# A minibinder on the middle domain of Haladaptatus FilR1

The binder covered an exposed strand of the target, the loops at either end of it, and a neighbouring patch of largely nonpolar side chains. The target was the methanogenesis regulatory protein FilR1 middle domain-containing protein from Haladaptatus, possibly just one domain of it.

Target sequence: MEYPQFFNHLGEEEMDIPLDAVNNSTVIAATPRNPHAPLTYFTTAVREISSEQCLVVAPIISPEFIEASQPLLEAGTTLELIYDKAVFEMVRTKYEDELMSAFDMKKIALYIYPEELSFGLVIFDEQVFVHAYETSGQFSACLKSTDPMLYEWAKDKYAEYRDSARQIKDPSELP

Starting binder, 79 residues: SKADYSPSALRAYALVYKGFLEAKERGEPGPEVSEDEDGTLIVKLNPDRTADEALERLEAVFERQMSDESLAELYAFVS

This is the structural model for those sequences.
């Protein structure tokens, strides 16, 4: 994957992104001196969730995100996760206990998207996070916005992915 | 000193820049822009800021943060 598909279409109208979505936004990018800045920014925001639900499209896996999610599930936050097959296999292999625990708590809804995912999208507390990745898998930028039009666009985009995905209702199910 | 930014990071900044251009084209006020000590871009609503002032400030932030090569690539993504 050379570029996240979401950002590869910024100059084209296919994505239907409301361009005034920059209001009330924060952008942090990785640089050679600060390569983990977007990841640290995002995981800090996740730990401060106050909403009961967090919607996630994740084209990569981060150990920091997995670790940050456990206290949230125990405190009652529900996670709706959309992974592609490769990410799901990684989570199932490396984080089986965490995955099983999340299903036992009944705080996770997991969906497997049939195609490769190319960008990250996270929605909670009426905030939208758009994550850009390089072809290497490097998390290179996080854009956070509280713009209501971007929020509605993001919810619609999430629903499109979920509607095309297969739900995993029991962690013992084959994808 | 200025940094090299990856293509996908530059596309995220290009999204922000296009939003400022749209506000200018519609004759709307421009947002207030600032950067923190780590280079994080902060954009907030400011009804007292003209679109031209907002664009000038945003361009100044990009010029402070980005190498000449990254800046040229950013503007190519915008066009």
């Amino acid at each position: 994957m050379e570029y996240p598909q979401f950002f590869n279409h910024l100059g084209e109208e296919e994505m239907d992104i409301p361009l005034d979505a920059v209001n009330n936004s924060t952008v942090i990018a990785a640089t050679p001196r600060n390569p983990h800045a977007p990841l640290t920014y995002f995981t800090t925001a996740v730990r401060e969730i106050s909403s009961e639900q967090c919607l996630v499209v994740a084209p990569i896996i981060s150990p920091e995100f997995i670790e940050a999610s456990q206290p949230l599930l125990e405190a009652g936050t529900t996670l709706e996760l959309i992974y592609d097959k490769a990410v799901f296999e990684m989570v199932r292999t490396k984080y089986e206990d965490e995955l099983m625990s999340a299903f036992d708590m009944k705080k996770i809804a997991l969906y497997i998207y049939p195609e490769e995912l190319s960008f990250g999208l996270v929605i909670f507390d009426e905030q939208v996070f758009v994550h850009a990745y390089e072809t290497s898998g490097q998390f290179s930028a996080c854009l956070k916005s509280t713009d209501p039009m971007l929020y509605e666009w993001a919810k619609d985009k999430y629903a499109e992915y979920r509607d095309s995905a297969r739900q995993i209702k029991d962690p013992s199910e084959l994808p | 000193s200025k940094a090299d930014y990856s293509p996908s990071a530059l596309r995220a900044y290009a999204l922000v820049y296009k939003g400022f251009l749209e506000a200018k084209e519609r004759g709307e006020p421009g947002p207030e822009v600032s950067e923190d000590e780590d280079g994080t871009l902060i954009v907030k609503l400011n009804p007292d800021r003209t679109a031209d002032e907002a664009l000038e400030r945003l361009e100044a932030v990009f010029e402070r943060q980005m190498s000449d090569e990254s800046l040229a690539e950013l503007y190519a993504f915008v066009s």

The binder's second strand paired with target N24 to V27, while its first helix ran from target E134 to target L19. All structures here were predicted by computer and scored at the interface, so no outcome was measured. Each mutant was built on the best design so far, called the parent sequence.

## The paired strand and the first helix

R11Q/L41A sharply reduced predicted binding. In the parent sequence, helix residue R11 lay against target N8, and strand residue L41 both hydrogen-bonded through its backbone to target V27 and packed against it. Alanine can keep such backbone bonds but offers much less nonpolar surface. The mutant had no reliable pose, so its contacts could not be examined.

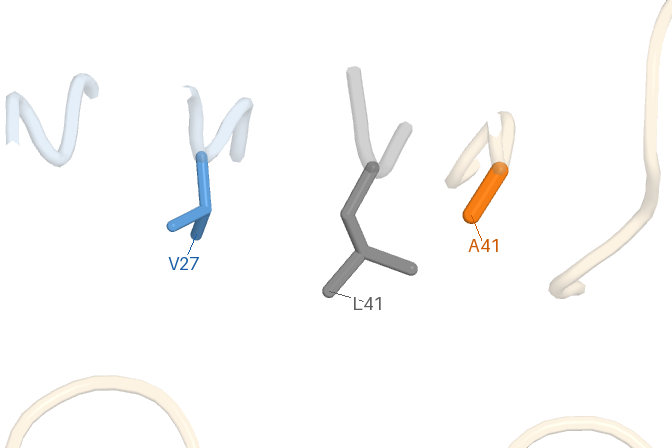
L41A overlaid on the parent pose beside target V27, with the old side chain gray, the new one orange and target residues blue. Each close-up shows one of several predicted models, with close polar atoms joined by dashes; some don't hold up in repeat predictions, and the text doesn't count them.

A9K/Y13R/I42S was far inferior by the score. Binder Y13 had covered target V27 and A29, whereas A9 only grazed target A29, E134, S140 and A141, and I42 grazed target S25 and T26. No convincing complex emerged. Two long, charged side chains on this helix face may have suited the nonpolar surface poorly.

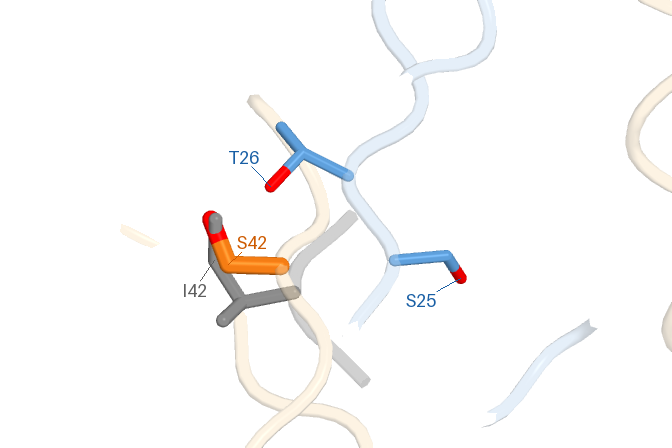
I42S overlaid on the parent pose near target S25 and T26.

With R11L/L15I, predicted binding was reduced. Binder L15 had rested on target L10, I17 and L19, but isoleucine met target F7 instead. Binder L11 exchanged target N8 for P4 and F7, and binder F77 also reached target P4. The new packing apparently did not make up for leaving the aliphatic patch.

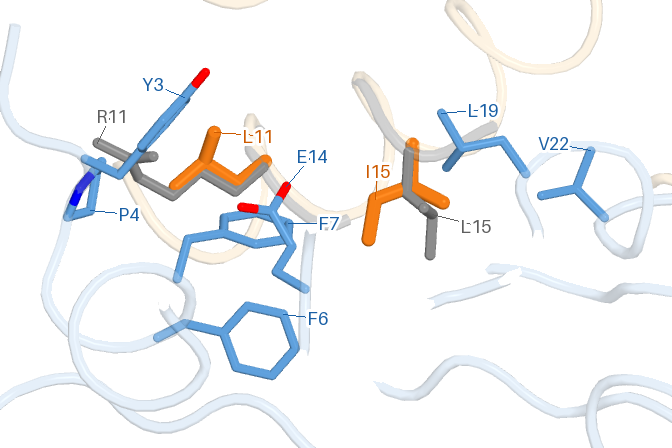
L15I and R11L among target residues including P4, F7 and L19.

R11Y/L15T/L41F scored far below the parent sequence and yielded no dependable pose. It altered the contacts with target N8, the L10/I17/L19 patch and V27 together. Threonine is smaller and more polar than leucine, and phenylalanine bulkier, so either could have spoiled the fit.

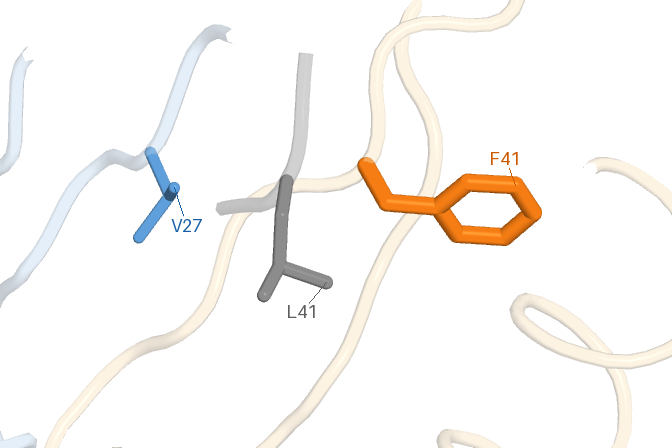
L41F overlaid on the parent pose next to target V27.

Predicted binding also fell steeply with L15E/L45D, which could not be placed with confidence. Binder L45, in the loop after the paired strand, had leaned on target N23. Glutamate at binder position 15 would face the nonpolar patch, where shedding water from a carboxylate is probably costly.

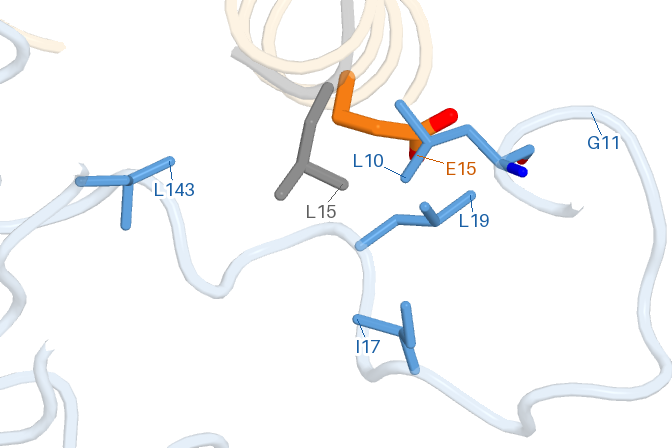
L15E overlaid on the parent pose among target L10, I17, L19 and L143.

## The polar contacts at either end

S8E/I42S/L45I was much inferior by the score, with no trustworthy pose. Binder S8 had hydrogen-bonded to target E134 and S140, and a glutamate there would set one acid beside another. That is a plausible cause, although the light strand contact of binder I42 and the packing of L45 on target N23 were altered too.

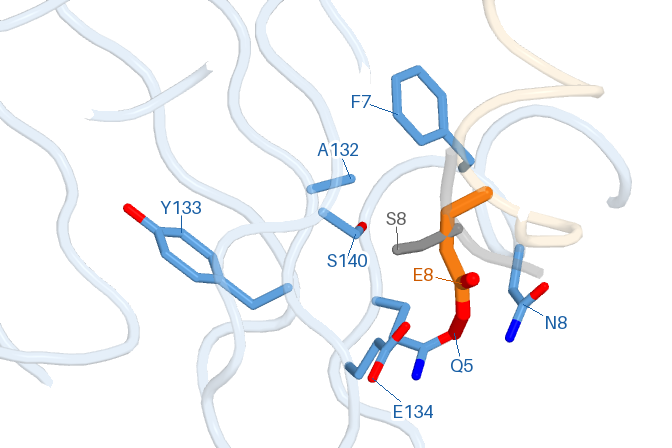
S8E with target residues including Y133, E134 and S140.

For G19A/L41F/L45E, the drop in predicted binding was again large. Binder G19 had only skimmed target L19 and V22, while the two leucines had packed on target V27 and N23. This mutant also lacked a credible pose, and the recurrence of L41F made it a suspect without isolating it.

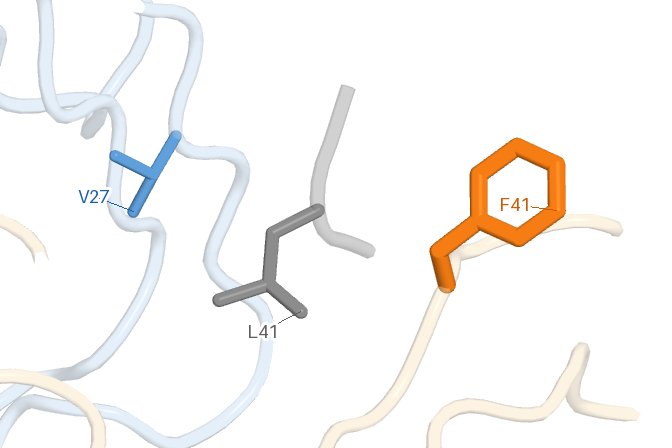
L41F overlaid on the parent pose alongside target V27.

S6V/K18E greatly reduced predicted binding and left the pose uncertain. Loop residue S6 had hydrogen-bonded to target E134, which a valine side chain cannot do. Binder K18 had hardly reached target G11, but reversing its charge may have mattered against this acid-rich target.

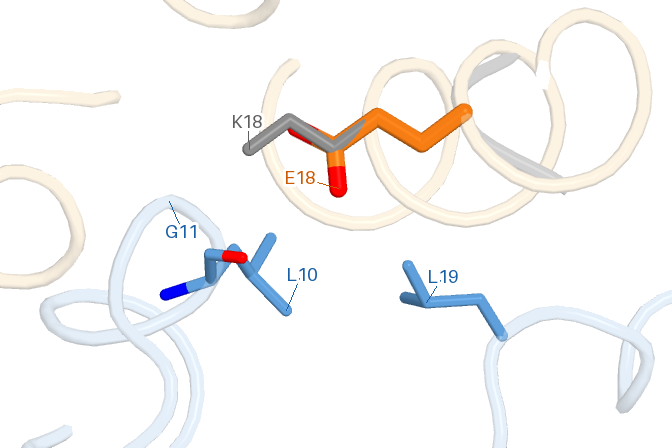
K18E overlaid on the parent pose near target L10, G11 and L19.

S8F/F20I/R26Q came out inferior by the score. Binder F8 packed against target Y133 and E134, giving up the serine's hydrogen bonds. Binder I20 brushed target N23 where F20 had no steady contact, Q26 lost the arginine's faint contact with target D20, and binder R11 left target N8. Packing seemed a poor substitute for hydrogen bonding at position 8.

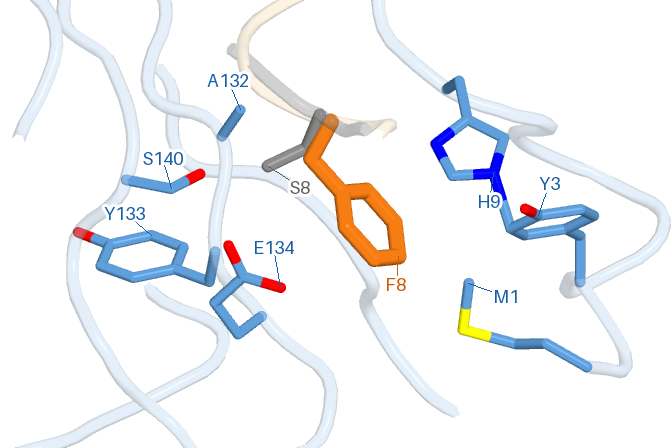
S8F beside target residues including Y133, E134 and S140.

A3E/K18R/G19R improved predicted binding and became the parent sequence. Binder A3 had simply packed on target T31; E3 lay along target T31, P32 and R33, hydrogen-bonding to T31 and the R33 backbone. Binder R19 reached far beyond the glycine, packing on target L19, D20 and V22, forming a salt bridge with D20, and hydrogen-bonding to N23 and the L19 backbone. Binder R18 merely grazed target F7 and L19.

Elsewhere, binder S1 bonded to target R33 and binder K44 paired with the target N23 backbone, though binder R11 lost target N8 and binder E22 came close to the like-charged target D20. The added polar contacts at both ends probably outweighed those costs.

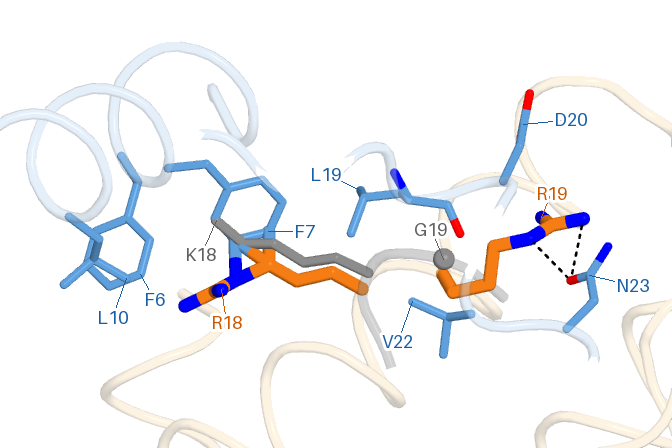
G19R and K18R with target residues including L19, D20, V22 and N23.

## Around the strand edge and the target's loops

P7E/T40N was superior by the score, and both mutations were kept. Binder P7 had lightly touched target E134, whereas E7 hydrogen-bonded to target Q5. N40 packed on target I28 as threonine had. Binder R19 lost its salt bridge, and binder V16 and V43 lost packing on target V22 and N23, respectively, so the contacts did not clearly explain the gain.

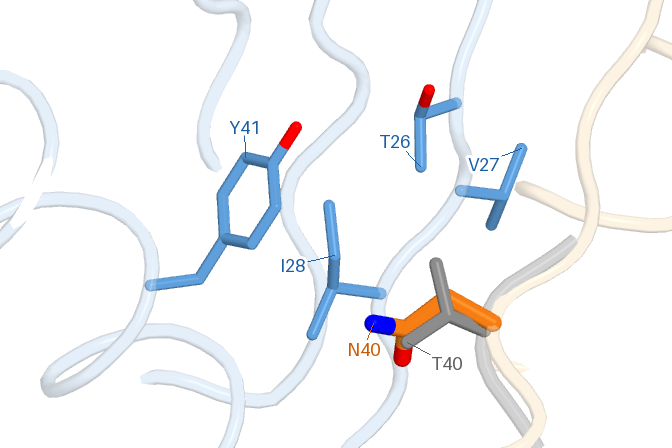
T40N near target T26, V27, I28 and Y41.

S6E/S8R/R19F cut predicted binding severely, and no reliable complex was modelled. Both binder serines had hydrogen-bonded to target E134, and binder R19 to target N23 and the L19 backbone. Phenylalanine cannot make those bonds, and the long replacements for serine may have crowded the site.

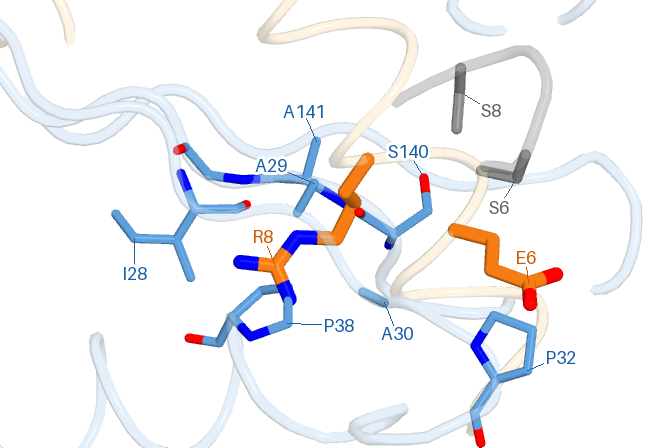
S8R and S6E overlaid on the parent pose, with target residues including A29, P32, S140 and A141.

L15S/K44T/L45S was far inferior by the score. Binder L15 had packed on target L10, L19 and V22, but serine scarcely reached target F7. Binder S45 kept only a faint touch on target N23 and N24, and T44 grazed N24 as lysine had. Binder R19 lost its bond to target N23, while binder I42 gained packing on target T26. Shortening both leucines likely removed too much contact surface.

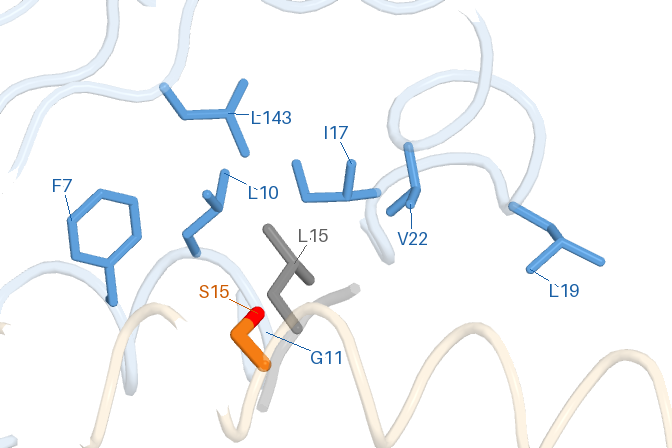
L15S among target residues including F7, L10, L19 and V22.

L45K alone improved predicted binding and was carried forward. The lysine packed on target N23 as leucine had. Farther away, binder E7 met target H9, and binder S8 traded its bond to target S140 for one to the Y133 backbone, plus packing on A132. A charged tip may suit this polar edge, but the local contacts did not account for the improvement.

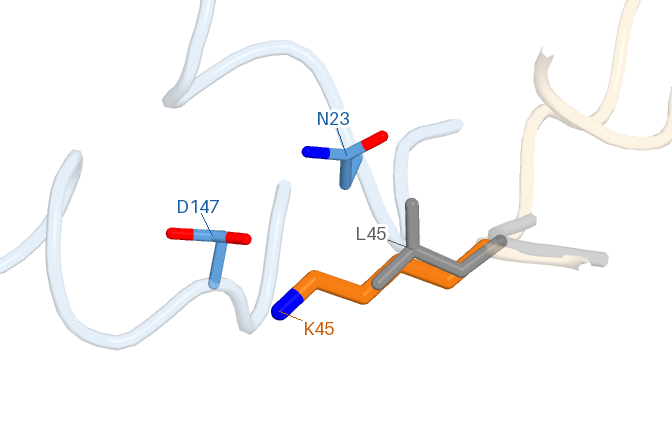
L45K with target N23 and D147.

## The helix face and the N-terminal loop

E22Q/E73P brought a large loss of predicted binding and no dependable pose. Binder E22 had packed on target L19, while E73, in the third helix, had no steady target contact. Proline lacks the backbone NH that a helix relies on, so it may have disturbed the binder's own fold.

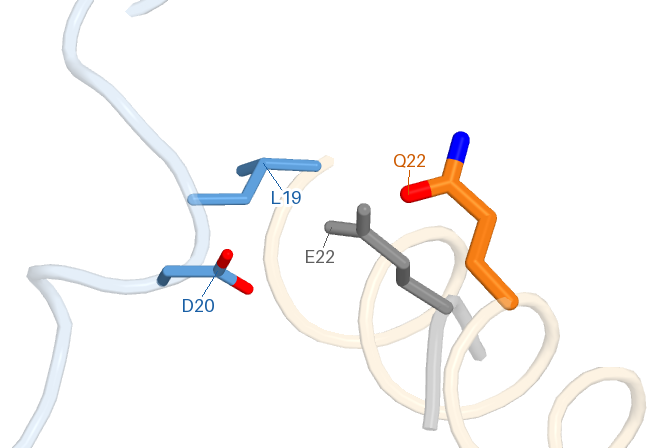
E22Q overlaid on the parent pose beside target L19 and D20.

A12L/E22Q/I42V proved superior by the score and replaced the parent sequence. Binder A12 had only grazed target L10, V27 and A141, but leucine packed against target V27, A141, C142 and L143. Binder Q22 stayed on target L19, and V42 remained marginal at target S25 and T26. Binder S8 regained its bond to target S140, and binder E7 left target H9.

Filling the nonpolar space at position 12 was the likeliest benefit, though it was not tested alone. E22Q was evidently tolerable here, which pointed to the proline in the previous mutant.

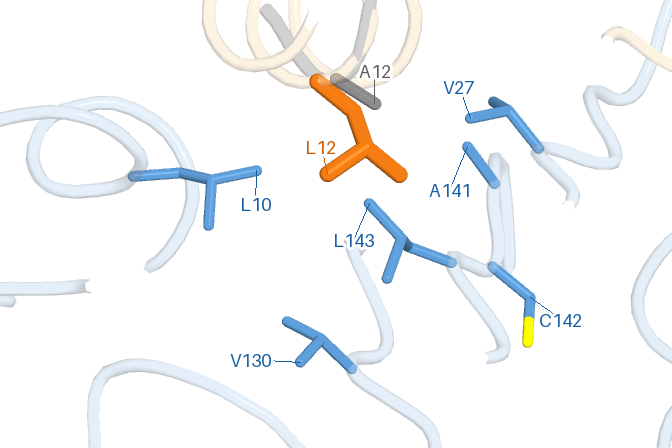
A12L among target residues including V27, A141, C142 and L143.

E3F/E7Q left predicted binding essentially unchanged and was not kept. Binder F3 still packed along target T31, P32 and R33 without the glutamate's hydrogen bonds, suggesting that covering this loop mattered more than bonding to it. Binder Q7, like E7, only brushed target E134. The bond to target S140 passed from binder S8 to S6, and binder L12 also reached target A132.

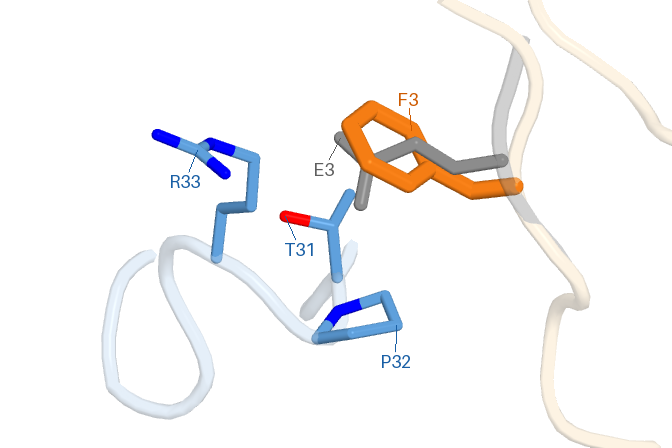
E3F beside target T31, P32 and R33.

E7V/L15Y/N40D strongly reduced predicted binding, leaving no credible pose. Binder L15 had packed on target I17 and L19, N40 had packed on target I28, and E7 had been peripheral. Tyrosine may have been too large for the leucine's place, though the new charge at position 40 could also have contributed.

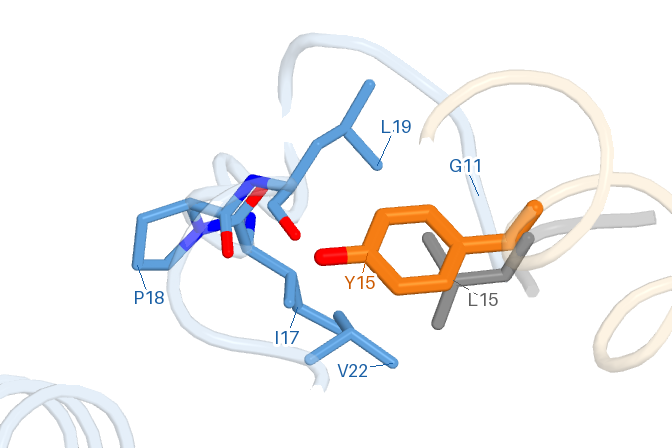
L15Y overlaid on the parent pose near target I17, P18, L19 and V22.

## The whole interface

The best design carried A3E/P7E/A12L/K18R/G19R/E22Q/T40N/I42V/L45K. It was far superior to the start by the score, with a confidently predicted interface.

Final binder: SKEDYSESALRLYALVYRRFLQAKERGEPGPEVSEDEDGNLVVKKNPDRTADEALERLEAVFERQMSDESLAELYAFVS

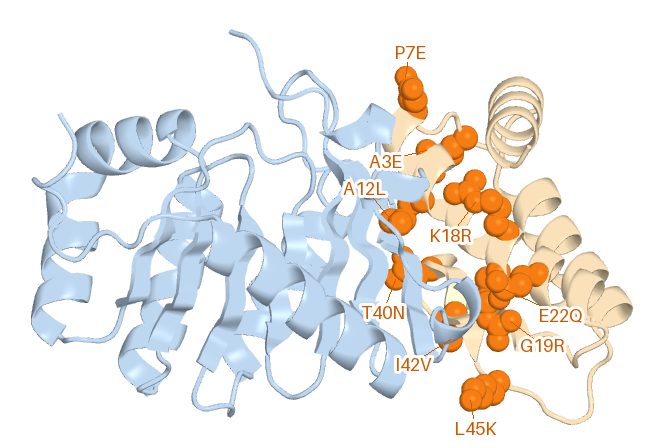
The final complex, with the target pale blue, the binder pale orange and side chains that differ from the start as orange spheres.

The predictions favored a nonpolar core beside a paired strand. Binder L41 and V43 supplied backbone bonds to target V27 and N24/S25, L12 packed on target V27 and A141 to L143, Y13 covered target V27 and A29, and L15 sat on target I17 and L19. Every mutant that replaced Y13, L15 or L41 scored lower, although each carried other mutations.

Around that core, the models favored small hydroxyl side chains at binder positions 6 and 8 for target E134 and S140. They also favored arginine at 19, reaching target L19 to N23, with binder R26 providing the final salt bridge to target D20. Position 3 accepted glutamate or phenylalanine along target T31 to R33, with binder Y5 packing on target A29 and T31 nearby, and lysine was preferred to leucine at 45.

On these predictions, the changes to avoid were charge or altered size at the core leucines 15 and 41, larger side chains in place of serines 6 and 8, and proline in the third helix.